# Side-chain replacements in an antibody Fv modelled against an antitoxin

The target is an antitoxin, or possibly one domain of it. The site is largely helical, combining an acidic stretch, an adjoining hydrophobic patch and a short loop.

Target sequence: MLHTNATSFRKNLFSLLENAVKYNECININTKIGNAVVISEDEYNSMVETLKILSNPAMKEKVMKGKDTPLSECMDESEVQW

Starting Fv: VH: EVQLQQSGPELVKPGASVKMSCKASGYKGTFGKNHWVKQKPGQGLEWIGYIIKLIDYAKYNEKFKGKATLTSDKSSSTAYMELSSLTSEDSAVYYCARGYIPIYWGQGTLVTVSA VL: DIVMTQSPATLSVTPGDRVSLSCRASQSIGNKLHWYRQKSHESPRLLIKYATTLQSGIPSRFSGSGSGSDFTLSINSVEPEDVGVYYCQNTKGGPSTFGSGTKLEIK

In silico complex, binder last:
């Protein structure tokens, strides 16, 4: 995760966004009212899909216990994108 | 620059197994998928499946269940695919790709199954 | 499985031509359609994601349109480097599927 502040982010806006999209690196922006995080759309979609997989109780249990059983056999394909 | 480096070509006999690798460099995403795609000579692209390293979760095209096994190395950015019980129909170039959708592609691994 | 039908199978053009490649899904896939070009002896390269979004580093002569089940990739002025096979990919649901490809040739 790359850390910066609002002033530096504004000065380097396009180059920081280009790097975030290209390398999927998160940007943490410190501001007077708190911190904001910028992530690529690709990383966001991947994170959301991982959360959907983990929100299925049968799949969550198997993931937390280990990797002996393929999760793909337990998950309804209609609940996971693609 | 994001680069995916795949293991070298394999010449194998029918009935054997082969395990190939895909190592990413420059990719800093945490949740991304490692996709695998088959291309027979002179033919189109066929999706095999993907693995999510973070949670060791693999999803397969039903056509490849029992043929392909997807794994990943916990300590590195390397993903693996093993193909079992090889036949001439498995002779192809196998690509890995990275991202929520296949954004970054490896150079491919040629598998030739010959008696 | 969602069948992706591409047409034409082969397209022969002259540099500078405007071309359109068709991809049709057997059922609605929203915008979950992506376009790739594969040059001879190379891996596929993403051109257009989510039907209309140009991938970073891809020349602006490439554009995508459509939604639902009918999609078009356009090249507004073909260059010799655009020779290759163009694939569409569905990522909506079930197994991801690719079209059979459109081969683009220079006359």
């Amino acid at each position: 995760m790359l850390h910066t502040n609002a002033t530096s982010f504004r000065k380097n806006l396009f180059s920081l966004l280009e790097n975030a999209v290209k390398y999927n690196e998160c940007i943490n922006i410190n501001t007077k009212i708190g911190n904001a995080v910028v992530i690529s759309e690709d990383e966001y979609n991947s994170m959301v899909e991982t959360l959907k997989i983990l929100s299925n109780p049968a799949m969550k249990e198997k993931v937390m216990k280990g990797k002996d059983t393929p999760l793909s056999e337990c998950m309804d394909e209609s609940e996971v994108q693609w | 620059e994001v680069q995916l480096q795949q293991s070298g070509p394999e010449l194998v006999k029918p009935g054997a197994s082969v395990k190939m690798s895909c190592k990413a460099s420059g990719y800093k995403g945490t949740f991304g998928k490692n996709h695998w795609v088959k291309q027979k000579p002179g033919q189109g692209l066929e999706w095999i499946g993907y693995i999510i390293k973070l949670i060791d979760y693999a999803k397969y095209n039903e056509k490849f269940k029992g043929k392909a096994t997807l794994t990943s190395d916990k300590s590195s950015s390397t993903a693996y695919m093993e193909l079992s019980s090889l036949t001439s129909e498995d002779s192809a170039v196998y690509y890995c790709a990275r991202g929520y959708i296949p954004i970054y592609w490896g150079q491919g691994t040629l598998v030739t199954v010959s008696a | 499985d969602i069948v992706m039908t591409q047409s034409p199978a082969t397209l022969s053009v002259t540099p500078g031509d405007r071309v359109s490649l068709s991809c049709r899904a057997s059922q609605s896939i929203g915008n979950k359609l992506h376009w790739y070009r594969q040059k001879s002896h190379e891996s596929p390269r993403l051109l257009i994601k989510y039907a209309t979004t140009l991938q970073s580093g891809i020349p602006s002569r490439f554009s995508g349109s459509g939604s639902g089940s009918d999609f078009t990739l356009s090249i507004n002025s073909v260059e010799p480097e655009d020779v290759g096979v163009y694939y569409c990919q569905n990522t909506k649901g079930g197994p991801s599927t690719f079209g059979s490809g459109t081969k683009l040739e220079i006359k």

All structures here are predictions, and each effect comes from comparing computed interfaces rather than from measurement. Binder residues carry the prefix VH or VL and are numbered sequentially along each chain; unprefixed residues belong to the target. Each trial modifies the baseline, the best design up to that point.

## CDR-H1 and the CDR3 loops

Trial 1 combines VH G26L, VH F31L, VH Y100F and VH Y104D. VH G26 grazes Y23, VH F31 lies against E43, S46, M47 and T50, and VH Y100 and VH Y104 hydrogen-bond to E49 and the K22 backbone, respectively. The modelled interaction gets weaker. VH L26 gains packing on Y23, but VH L31 loses E43 and both tyrosine side-chain bonds disappear. These losses together may outweigh the gain.

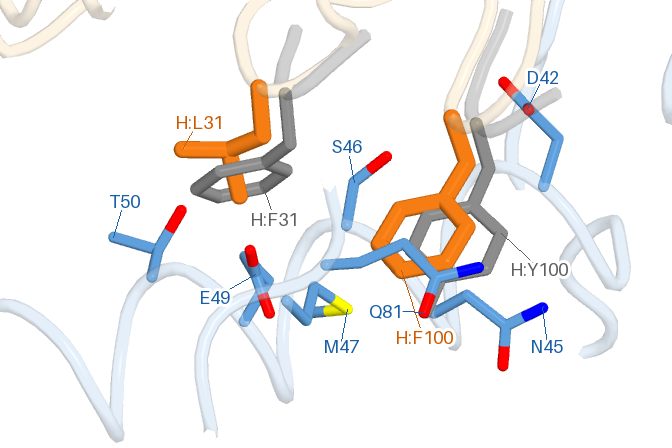
VH Y100F and VH F31L near D42, S46, M47 and E49, with old side chains gray, new ones orange and target residues blue. In every panel, a dashed line is a polar contact in that particular model; the discussion ignores those that don't recur across predictions.

Trial 2 makes VL G93R, where the glycine brushes W82, and VL S96H, where the serine has no lasting contact. Predicted binding is essentially unchanged, and the baseline stays. In a shifted pose, VL R93 rests on E79 and VL H96 hydrogen-bonds to D76, so added contacts need not bring a net benefit.

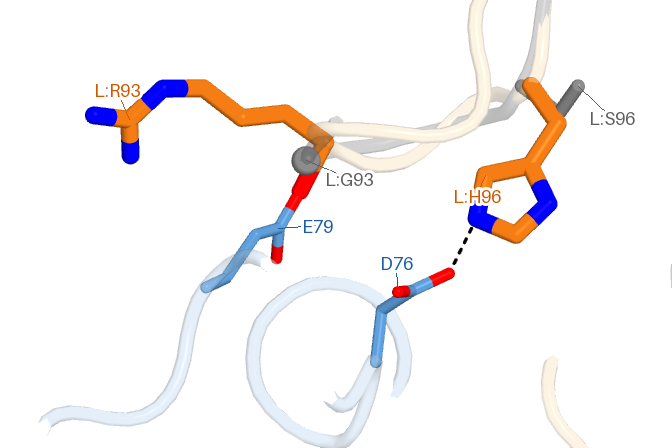
VL G93R and VL S96H near D76 and E79, with the old binder superposed on the new pose.

## CDR-H2 and the hydrophobic patch

Trial 3 introduces VH G32M, VH Y57R and VL Y50M. VH Y57 packs on I53 and M59, while VH G32 skims E43 and S46, and VL Y50 skims E41 and N45. The variant underperforms badly in silico, and no reliable binding mode emerges. A charged arginine plausibly suits the hydrophobic patch poorly, though the other replacements may contribute.

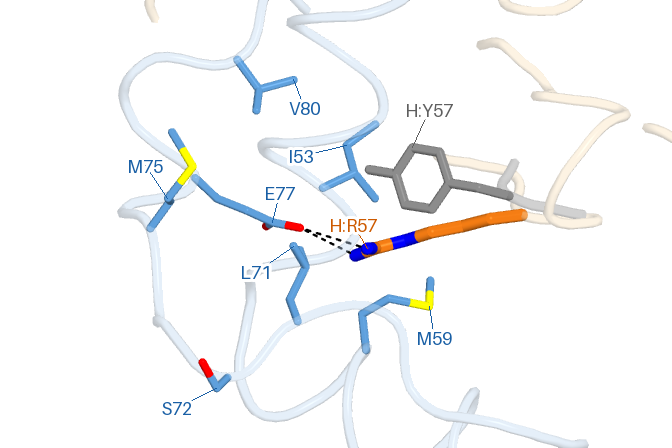
VH Y57R near I53 and M59.

Trial 4 pairs VH I55Q with VH Y57M, replacing side chains that together cover T50, I53, L54 and M59. The design is predicted to bind much more weakly. VH M57 still reaches I53 and M59, but VH Q55 makes only glancing contacts, and VH Y50 loses its hydrogen bond to E49. Polar glutamine is probably a poor substitute for isoleucine on this nonpolar surface.

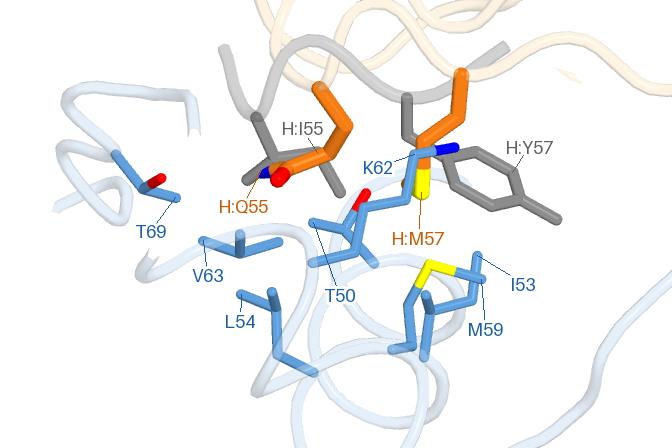
VH Y57M and VH I55Q near T50, I53, L54 and M59.

Trial 5 makes VH Y50D and VH Y57F. The former tyrosine bonds to E49 and packs on W82; the latter lies on I53 and M59. The pair is predicted to improve binding and enters the baseline. As the pose shifts, VH F57 adds V63, VH I52 settles against E49, and VH K59 forms a salt bridge with E49. VH D50 has no persistent contact, and VH Y100 loses its bond to E49. Better nonpolar packing and the new charge pair may explain the gain, although neither replacement is tested alone.

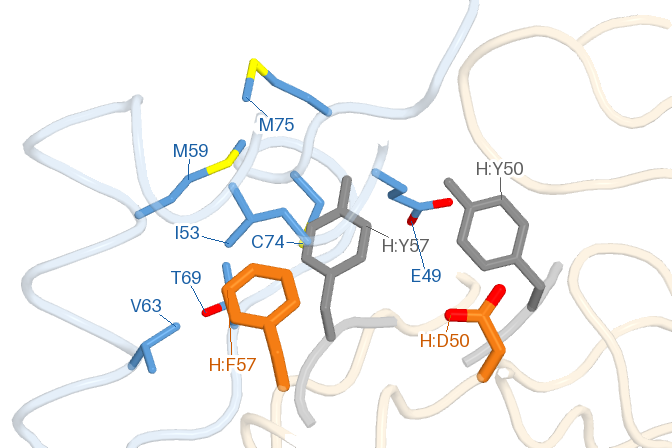
VH Y57F and VH Y50D near E49, I53, M59 and V63.

## CDR-H1 and its surroundings

Trial 6 combines VH K28R, VH Y104E and VL S96T. In this baseline, VH K28 pairs its backbone with that of Y23 and packs on E25, VH Y104 bonds to the K22 backbone, and VL S96 has no regular partner. The modelled interaction gets stronger, and all three are carried forward. VH R28 keeps the backbone bond, packs on Y23 and E25, and forms a salt bridge with E25, while VH Y27 gains a hydrogen bond to E43. Neither VH E104 nor VL T96 engages the target steadily. Arginine's broad, charged tip is a plausible, unproven source of the improvement.

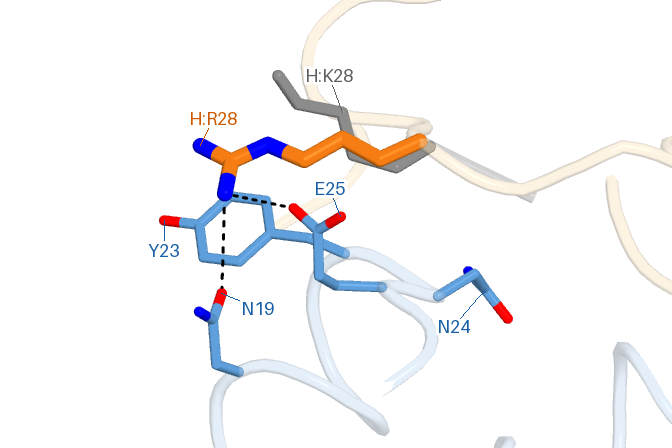
VH K28R near Y23, N24 and E25.

Trial 7 tests VH Y27R, VH F31W and VH A58T. VH Y27 lies on N24 and bonds to E43, VH F31 spans E43 to T50, and VH A58 brushes D68 and T69. Predicted binding is strongly impaired. VH W31 and VH T58 keep their predecessors' partners, whereas VH R27 turns to Y23 and a salt bridge with E25. VH E1 and VH R28 lose contacts with Y23, suggesting that the new arginine unsettles this edge.

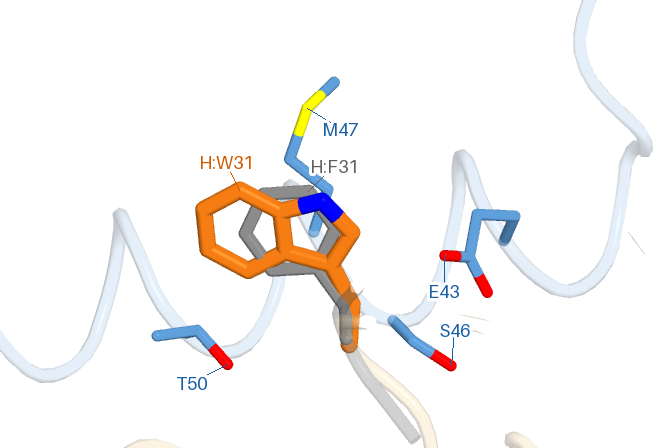
VH F31W near E43, S46, M47 and T50.

Trial 8 makes VH G26F, VH F31Q, VH I55Y and VH Y100L. The glycine grazes K22 and Y23; the others pack along the helical face from E43 to V63. The design is predicted to bind far more weakly, and its placement is uncertain. Changing the shape or polarity of several packing residues at once probably spoils the fit.

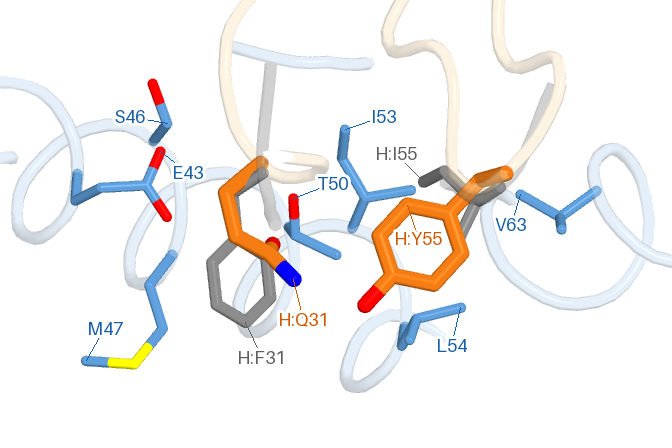
VH I55Y and VH F31Q near M47, T50, I53 and L54, with the variant superposed on the baseline pose.

Trial 9 introduces VH G32H, VH N34T, VL I29V and VL K32N. Apart from VH G32 brushing E43, none of the old residues meets the target consistently. This variant outperforms the baseline in silico and replaces it. The pose shifts, but no new side chain makes a stable contact. Direct contacts therefore leave the gain unexplained; an effect on loop shape is possible.

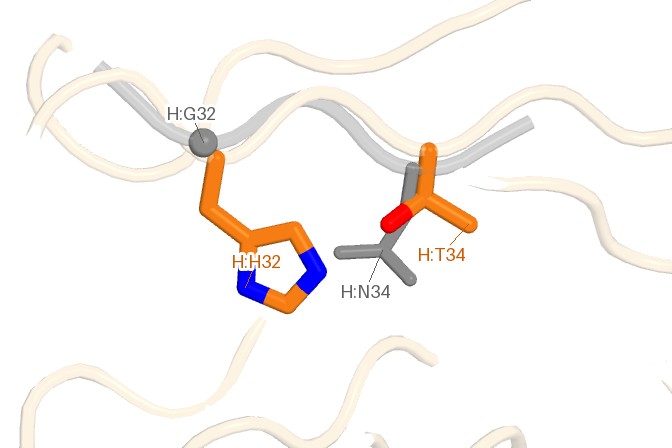
VH G32H and VH N34T, with no target residue near enough to be drawn.

## The helical face

Trial 10 combines VH F31S, VH I55D, VH G99V and VH I103S. VH F31 covers E43, S46, M47 and T50, and VH I55 covers T50, I53, L54 and V63. VH I103 packs on D42, which VH G99 only skims. The modelled interaction gets much weaker, with no dependable pose. The likely costs are lost hydrophobic bulk and a charge placed against the nonpolar patch.

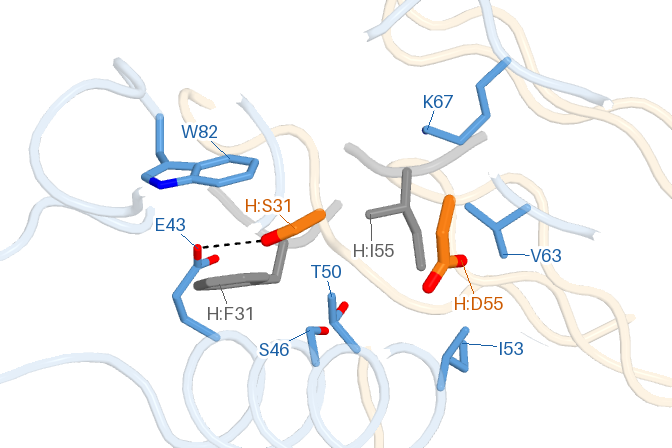
VH F31S and VH I55D near E43, S46, T50, I53 and V63.

Trial 11 makes VH F31L, VH F57S and VH Y100W. VH F31 spans E43 to T50, VH F57 covers I53, M59, K62 and V63, and VH Y100 rests on N45 and E49. Together they are predicted to impair binding severely. VH L31 loses E43, VH S57 scarcely reaches the patch, and VH W100 loses E49. VH L54 picks up C74, apparently too little to offset the reduced packing.

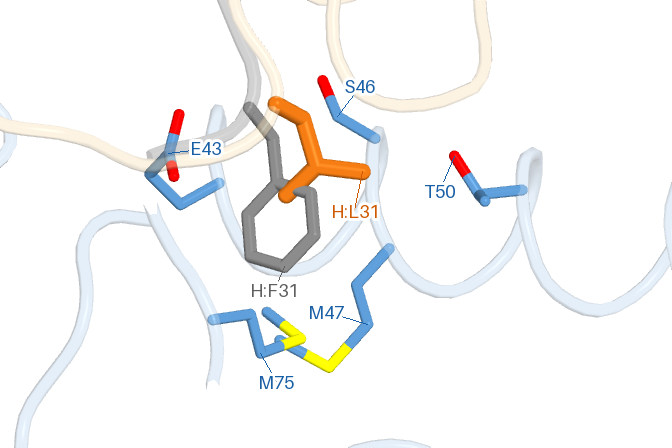
VH F31L near E43, S46, M47 and T50.

## The target loop and adjoining helices

Trial 12 tests VH Y27T, VH G29I and VH F57W. VH Y27 contacts N24 and E43, VH G29 shares a backbone hydrogen bond with N24, and VH F57 occupies the hydrophobic patch. The variant falls far below the baseline in silico. VH W57 keeps the same partners in a shifted pose, but VH T27 and VH I29 make only marginal contact, and the backbone bonds to Y23 and N24 vanish. CDR-H1 may need the tyrosine's bulk or the glycine's flexibility to lie against this loop.

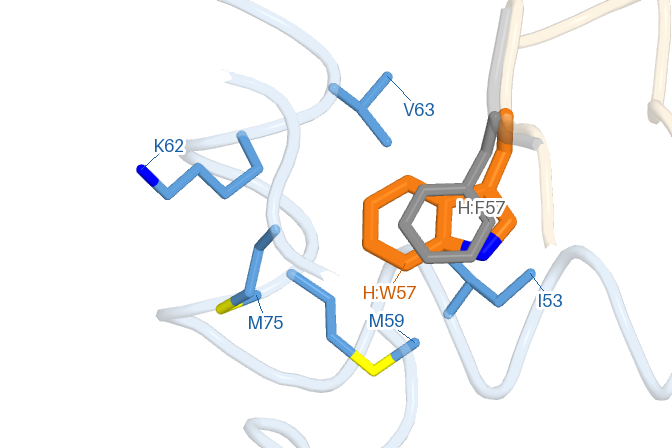
VH F57W near I53, M59, K62 and V63, with the old binder superposed on the new pose.

Trial 13 introduces VH G26A, VH Y27W, VH R28E and VH L54F. The first three old residues line K22 to E25, with VH R28 bridging to E25, while the backbone of VH L54 bonds to K67. Much weaker binding is predicted. The pose moves, the new residues make faint contact at most, and VH F57 loses M59. Repulsion between VH E28 and the target's E25 is one likely contributor.

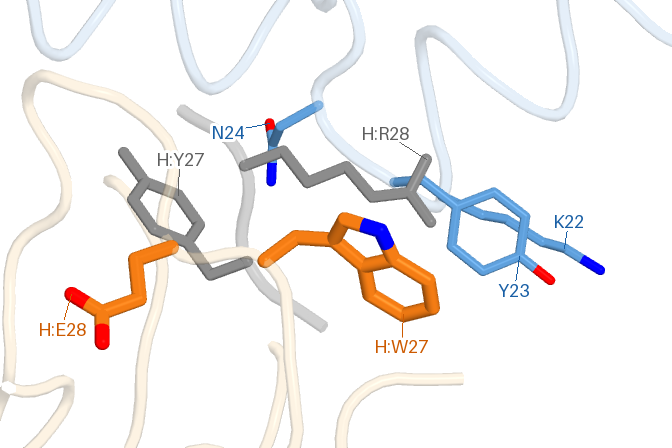
VH Y27W and VH R28E near K22, Y23 and N24, with the old binder superposed on the new pose.

Trial 14 combines VH Y27T, VH I55T, VH R98N and VH I103T. VH Y27 bonds to E43, VH I55 sits on the hydrophobic patch, and VH R98 and VH I103 engage D42 by a salt bridge and packing, respectively. The modelled interaction weakens sharply, and the Fv cannot be placed reliably. These smaller, neutral polar residues presumably supply neither the packing nor the charge pairing.

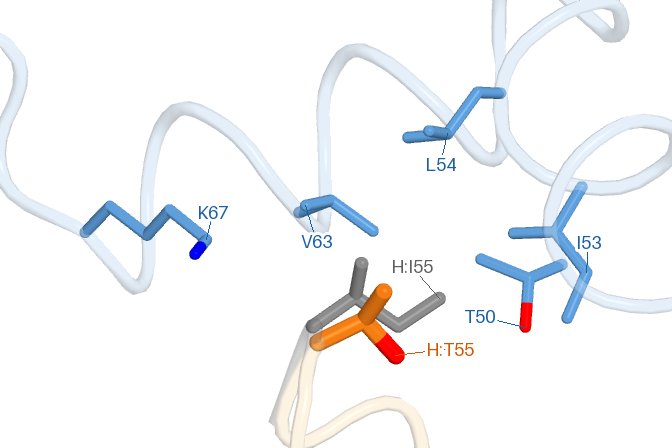
VH I55T near T50, I53, L54 and V63, with the variant superposed on the baseline pose.

Trial 15 makes VH R28Q, VH I55S, VH Y100F and VH I101W. The old residues respectively bridge to E25, fill the hydrophobic patch, rest on N45 and E49, and graze D42. The design underperforms by a wide margin in silico, leaving its orientation unresolved. Losing both the positive charge and the isoleucine's bulk could explain this, though the CDR-H3 changes cannot be excluded.

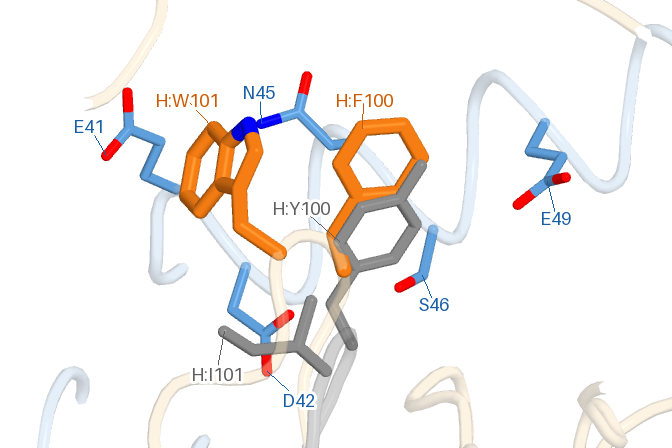
VH Y100F and VH I101W near D42, N45, S46 and E49.

Trial 16 tests VH Y27F, VH F31L and VH F57L, replacing the rings that bond to E43, span E43 to T50, and cover I53 to V63. The set is predicted to impair binding greatly. VH F27 lacks the hydroxyl for E43, VH L31 no longer packs on E43 or T50, and VH L57 loses K62. VH T30 gains a bond to E43, but the salt bridge from VH K59 to E49 disappears. Individually conservative changes seem to add up to a substantial loss.

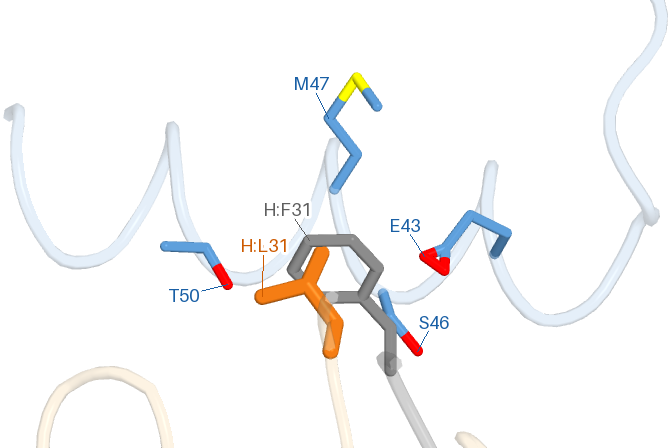
VH F31L near E43, S46, M47 and T50.

Trial 17 pairs VH R28T with VH F57Y. The arginine engages Y23 and E25, and the phenylalanine covers I53, M59, K62 and V63. The design is predicted to bind more weakly. VH T28 keeps the backbone pairing and adds a bond to the Y23 backbone but cannot replace the salt bridge, while VH Y57 loses K62. Either loss could account for the decline.

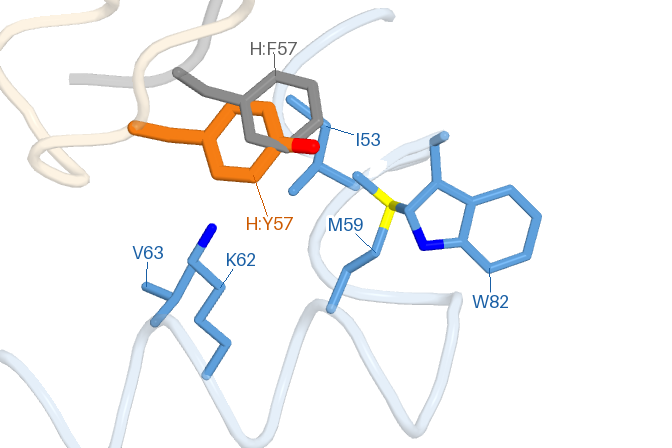
VH F57Y near I53, M59, K62 and V63.

## The interface as a whole

The best design comes from trial 9 and far outperforms the start in silico, with a confidently predicted interface. It carries VH K28R, VH G32H, VH N34T, VH Y50D, VH Y57F, VH Y104E, VL I29V, VL K32N and VL S96T.

Final Fv: VH: EVQLQQSGPELVKPGASVKMSCKASGYRGTFHKTHWVKQKPGQGLEWIGDIIKLIDFAKYNEKFKGKATLTSDKSSSTAYMELSSLTSEDSAVYYCARGYIPIEWGQGTLVTVSA VL: DIVMTQSPATLSVTPGDRVSLSCRASQSVGNNLHWYRQKSHESPRLLIKYATTLQSGIPSRFSGSGSGSDFTLSINSVEPEDVGVYYCQNTKGGPTTFGSGTKLEIK

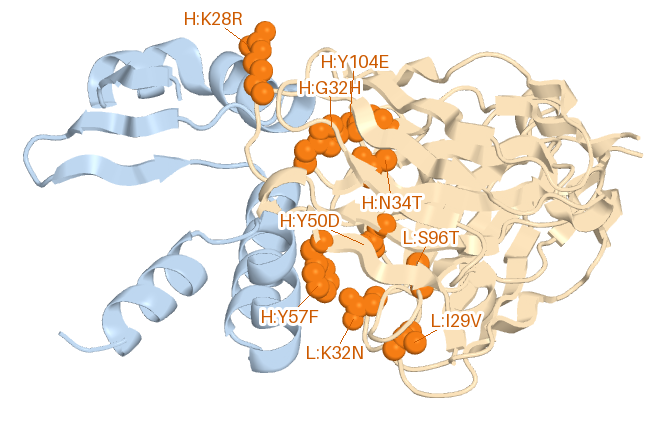
The final complex, with the target pale blue, the binder pale orange and side chains differing from the start as orange spheres.

Because replacements come in groups, individual preferences remain inferences. On the helical face, the predictions favor well-fitted hydrophobic side chains: VH F31 over M47 and T50, VH I55 against I53 and L54, and VH F57 over M59 and V63. At the target loop, they favor VH R28 opposite E25, VH G29 pairing with the N24 backbone, and VH Y27 with its hydroxyl reaching E43.

The acidic stretch is met by positive charges: VH K33 and VH K59 at E49, VH R98 at D42, and VL K49 at E41. VH Y100 and VH I103 add packing, and VL Y50 bonds to N45. VH D50 lies near the like-charged E49, so its retention does not show that an acid is preferred there.

The predictions argue against small or strongly polar residues on the hydrophobic patch, against removing the positive charge at VH 28, and against disturbing the backbone bonds to Y23 and N24. Larger rings at VH 27, VH 31, VH 57 and VH 100 appear only in poorer variants, so the models favor preserving this fit over simply adding bulk.